Interviewer: The target is an anti-anti-sigma factor from Cryptosporangium: MKDEVRVDGERPEFVPHGDGPPPAAATVSVQNQGDADREAFALVTFVGEIDLGTAPALGDTVLRGTTEATAVVLDLSAVTFLDSAGVRLLDNLVHAYEGRGCVVRLVAPEHGVARFTLTLCAFRSDLVETTVSAARDSLN

The starting binder is a nanobody: QVQLQESGGGLVQAGGSLRLSCAASGSISSIDIGGWYRQAPGKQREFVAISHLGRQYYAGSVKGRFTISRDNAKNTVYLQMNSLEPEDTAVYYCNVRSGLDSYWGQGTQVTVSA

This is the structural model for those sequences.
Amino acid sequence: MKDEVRVDGERPEFVPHGDGPPPAAATVSVQNQGDADREAFALVTFVGEIDLGTAPALGDTVLRGTTEATAVVLDLSAVTFLDSAGVRLLDNLVHAYEGRGCVVRLVAPEHGVARFTLTLCAFRSDLVETTVSAARDSLN
Amino acid sequence: QVQLQESGGGLVQAGGSLRLSCAASGSISSIDIGGWYRQAPGKQREFVAISHLGRQYYAGSVKGRFTISRDNAKNTVYLQMNSLEPEDTAVYYCNVRSGLDSYWGQGTQVTVSA
């Protein structure tokens, strides 16, 4: 079973009910990866908008969901919007993980929304890979 | 190896509809995230729609007109495009994450004439 935590934006909205899950501005899920033959890590998958409205709850959820991890991959491949507040969140997460002695990598595919913004902000390119498998391989 | 093949593009008049398909073949176990992106000439590739964990996400410019869906038994992602406008003209790319790997299709041209 995959762990998923939904984070709604802080903007007011009315959402009609239906059979499907309610709309959300962003979600984040944490999946533990690895087995006897591979390095263990927590895969954190972000989907949707990372901005001023969503970033605080996303950050809290991610840090609480990864307290036991010694390696974390932050997968941004399904991020649909990333602004300066979102970059600040990612920077704060990196600092928190490095402070714990946890190795952290980010995944921002070529042509993805996150890659564009991270490049413009000169985010630490040594931490950013194009695929989850490349990020996993870089953990050694 | 996994290959993605987009199909269903073409020329259509404004107000018309197209359905894009993205069939994944090769050694693929499942589609975890399925998505569509597009790139108009001289512009950066932009997000169109993503399907993940039973949820769908759309760019504001296509919301209400486009619908992403998928058939997991066939490892295929679809994009139904209704009420097409000239500004929807672009090369549409499929993107799929399966396990730890992400794959891109080669793209299919969509042209919407006024």

Where do they meet?

Designer: Mainly on the target's strands, around T27, T45, V47 and D75, with neighbouring loops and a helix bearing V132, S133 and R136. Numbering is sequential along each chain, not an antibody scheme. Nothing is measured in a lab; the structures and every outcome are computed predictions.

Interviewer: Does G54F/R97Y improve binding?

Designer: No, a regression is predicted. The binder's G54 has no steady contact, but its R97 in CDR3 forms a salt bridge with target D75. Tyrosine cannot supply that charge, a plausible cost, though the variant has no reliable pose and neither mutation is isolated.

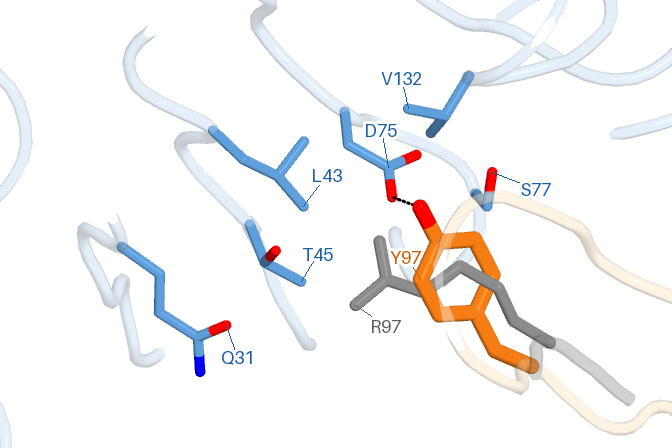
R97Y, old side chain gray and new orange, with target residues including T45 and D75 in blue. Here and below, any dashes link polar atoms that lie close in one sampled model; some don't hold up in repeat predictions, and the text doesn't count them.

Interviewer: What is I50M/R55S/D101S likely to do?

Designer: Likely diminish binding. In the starting binder, I50 rests on target A78, R55 pairs with target E4, and D101 hydrogen-bonds to target S133. All three change together and the new placement is uncertain, so I cannot apportion blame.

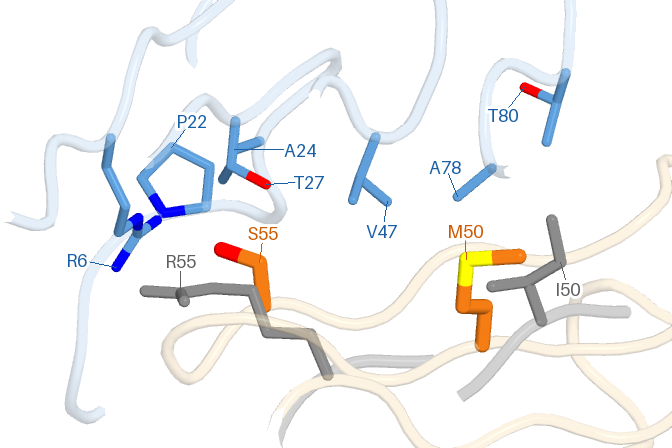
R55S and I50M, with target R6, T27, V47 and A78.

Interviewer: Does H52Y/Y57D/D101Y give the target a stronger partner?

Designer: No, a weaker one is predicted. The binder's H52 and Y57, in CDR2, both lie against target V47, and Y57 hydrogen-bonds to target T27. Aspartate may cover that partly nonpolar surface poorly, but it is one of three mutations, with no dependable pose to inspect.

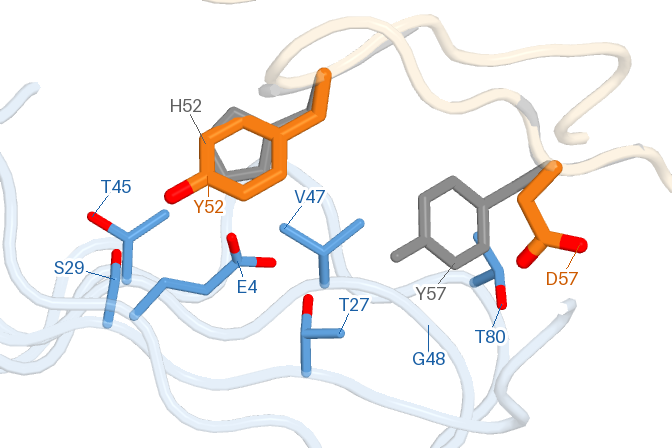
H52Y and Y57D laid onto the earlier pose, with target T27, V47 and G48.

Interviewer: Does G54W make this a weaker binder?

Designer: Not weaker, just about equivalent in the prediction. This CDR2 glycine has no steady partner, and no clear pose shows tryptophan finding one. The starting design remains our reference.

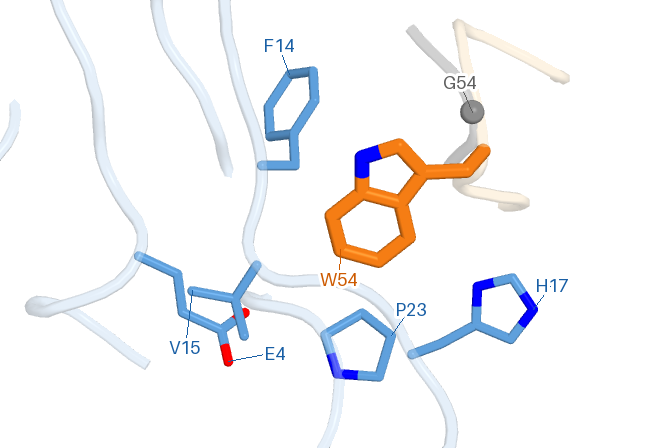
G54W, with target E4, F14 and H17.

Interviewer: Would you keep D101P or drop it?

Designer: Drop it; predicted binding suffers. Proline removes the side chain that hydrogen-bonds to target S133 and restricts the CDR3 backbone. Either could matter, but the variant cannot be placed with confidence.

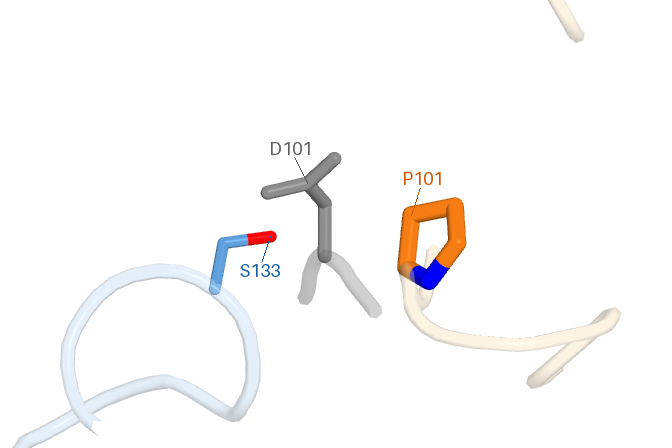
D101P, with target S133.

Interviewer: Might H52F bind more poorly?

Designer: No, it is expected to bind far better, and becomes the reference. Histidine touches target V47, whereas phenylalanine spans T27, T45 and V47. Its larger, nonpolar ring probably suits the methyl groups of those strand residues. A contact between binder framework R45 and target H111 disappears.

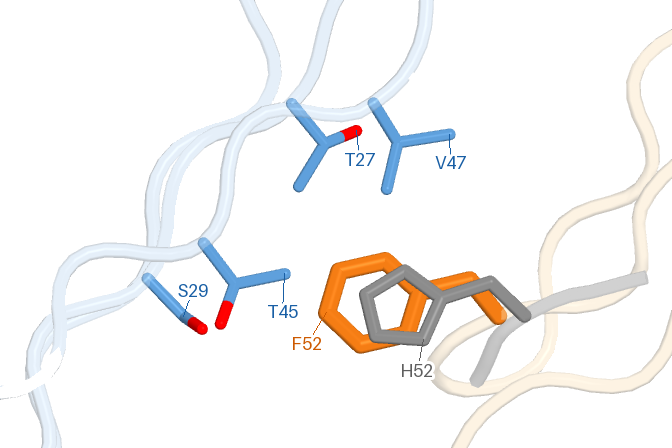
H52F, with target T27, T45 and V47.

Interviewer: Is D32N/R55E an improvement on that?

Designer: No, a large predicted regression, without a trustworthy pose. Binder R55 sits against target R6, so reversing its charge might relieve repulsion, while D32 in CDR1 has no steady contact. The contacts don't explain this loss.

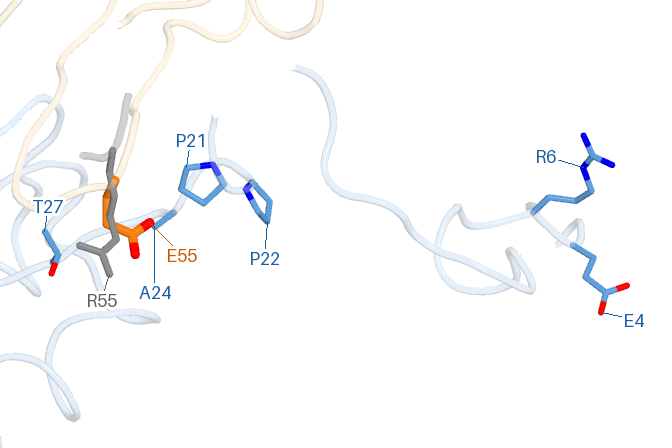
R55E, with target E4, R6 and T27.

Interviewer: What would F52H/L100A do to binding?

Designer: Likely diminish it. The binder's L100 in CDR3 nestles among target Q33, F41, V132 and R136; alanine reaches only Q33. H52 hydrogen-bonds to target T27 but packs less broadly than phenylalanine. The pose shifts, and binder R97 loses a hydrogen bond to target T45. Reduced packing at either position could be responsible.

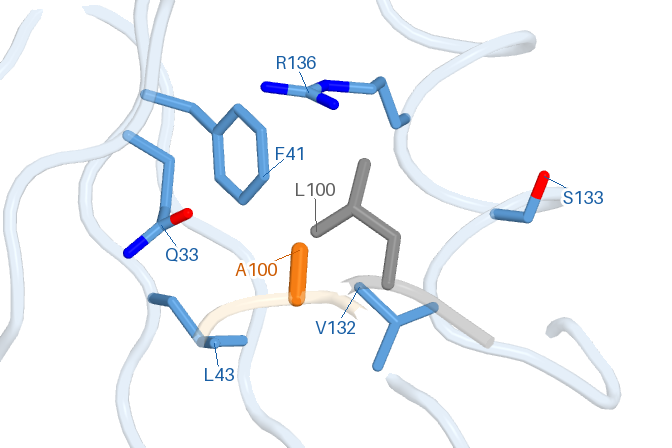
L100A, with target Q33, F41, V132 and R136.

Interviewer: Does D32N alone make a stronger partner than the reference?

Designer: No, a far weaker one is predicted, with no settled pose. This mutation could therefore account for the D32N/R55E loss. The binder's negative charge here may matter, though D32 shows no steady contact to explain why.

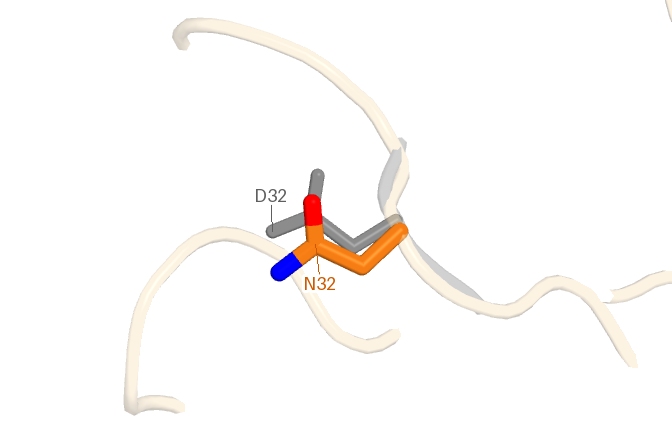
D32N, with no target residue close enough to draw.

Interviewer: Does F52L weaken the binder?

Designer: Yes, greatly, according to the prediction. Phenylalanine covers target T27, T45 and V47, while the leucine variant has no convincing placement. Both are hydrophobic, so I infer that a flat ring fits here better than a branched chain.

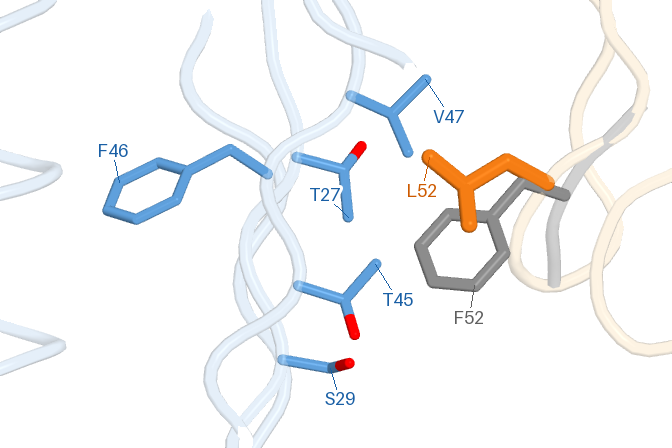
F52L laid onto the earlier pose, with target T27, T45 and V47.

Interviewer: Keep or drop S30N/F52H/Y57F?

Designer: Keep it as the new reference; predicted binding improves. The pose shifts, and binder F57, lacking tyrosine's hydrogen bond to target T27, spreads over A25, A26, T27, V47 and G48. Binder H52 now hydrogen-bonds to T27, and R55 leans on it too. Position 30 has no steady contact either way. The two rings may be trading polar and packing roles, but no single mutation earns the credit.

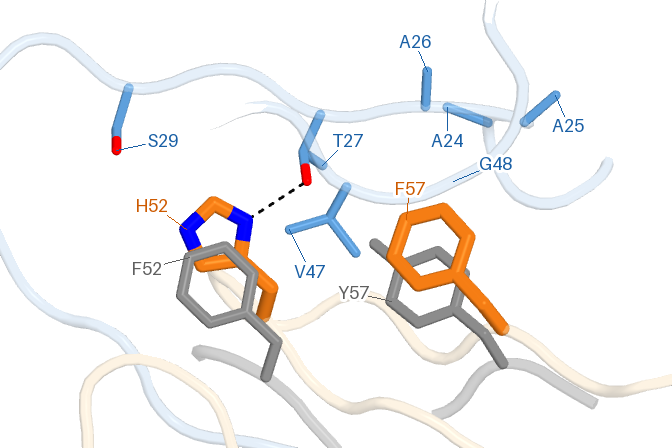
Y57F and F52H, with target A25, A26, T27, V47 and G48.

Interviewer: Might R55E/Q56E bind more poorly?

Designer: No, it is expected to bind better, and both mutations carry forward. Binder E55 keeps arginine's contact with target T27 and adds A24; position 56 stays without a steady partner. Negative charge may suit the neighbourhood of target R6, though the two effects aren't separated.

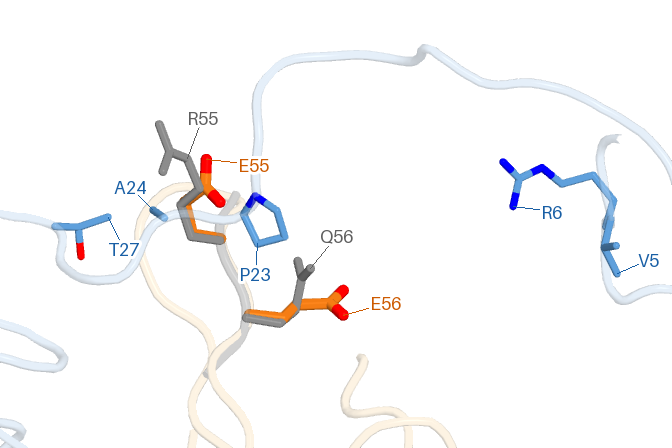
R55E and Q56E, with target R6, A24 and T27.

Interviewer: Does D32N/S98G represent an improvement?

Designer: No, a predicted regression. Before and after, binder residue 32 only grazes target Q31, and residue 98 has no steady contact. The contacts offer no explanation, but the result agrees with the other D32N variants.

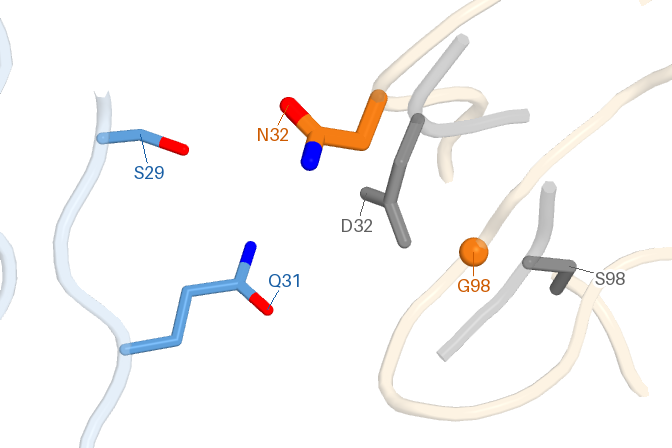
D32N and S98G, with target S29 and Q31.

Interviewer: What is F57L/D101L likely to do?

Designer: Likely diminish binding sharply. Binder F57 covers target A25 through T27, V47 and G48, whereas D101 only brushes S133. Losing the ring is a plausible cause, but the new pose is uncertain and D101L may contribute.

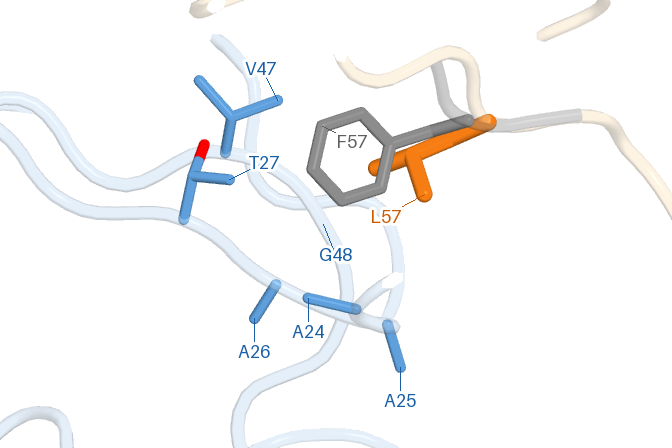
F57L, with target A25, T27, V47 and G48.

Interviewer: Does I33V give the target a stronger partner?

Designer: Yes, a stronger one is predicted, and it is kept. This CDR1 isoleucine skims target T45, V47 and A78; valine settles against V47. Binder H52 gains packing on target T27 and a hydrogen bond to S29, which binder L53 now touches too. The smaller side chain may let CDR2 sit closer.

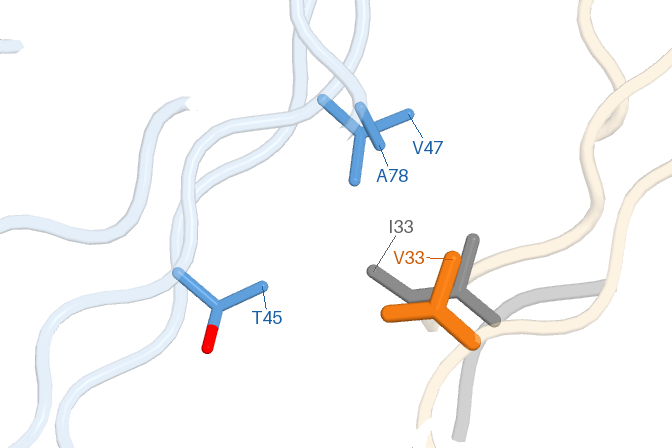
I33V, with target T45, V47 and A78.

Interviewer: Which design is best overall?

Designer: S30N/I33V/R55E/Q56E/Y57F, predicted to bind far better than the start, with a confidently modelled interface: QVQLQESGGGLVQAGGSLRLSCAASGSISNIDVGGWYRQAPGKQREFVAISHLGEEFYAGSVKGRFTISRDNAKNTVYLQMNSLEPEDTAVYYCNVRSGLDSYWGQGTQVTVSA

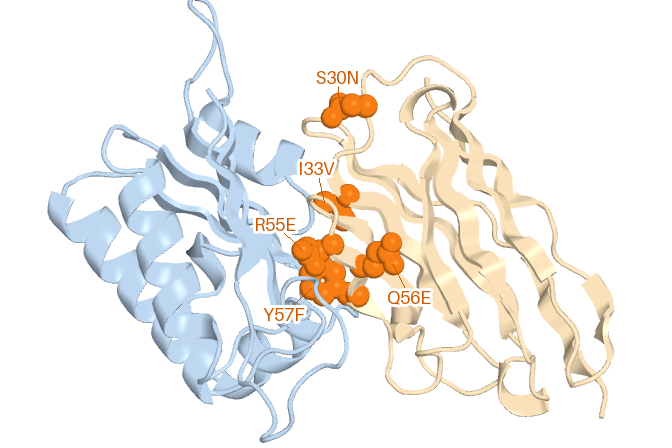
The final complex, target pale blue and binder pale orange, with side chains that differ from the start as orange spheres.

Interviewer: What does this target want from a binder?

Designer: The predictions favor rings at binder positions 52 and 57, over target T27 and V47. Phenylalanine at 52 works beside Y57, but the best design pairs a hydrogen-bonding H52 with F57, and has a compact valine at 33.

Around them, they favor binder R97 paired with target D75, E55 forming a salt bridge with target R6, and a bulky nonpolar L100 against target F41 and V132, though none of these is varied alone. They also favor keeping binder D32, which finally hydrogen-bonds to target Q31. They argue against asparagine at 32, leucine at 52, proline at 101 and, less certainly, losing the ring at 57.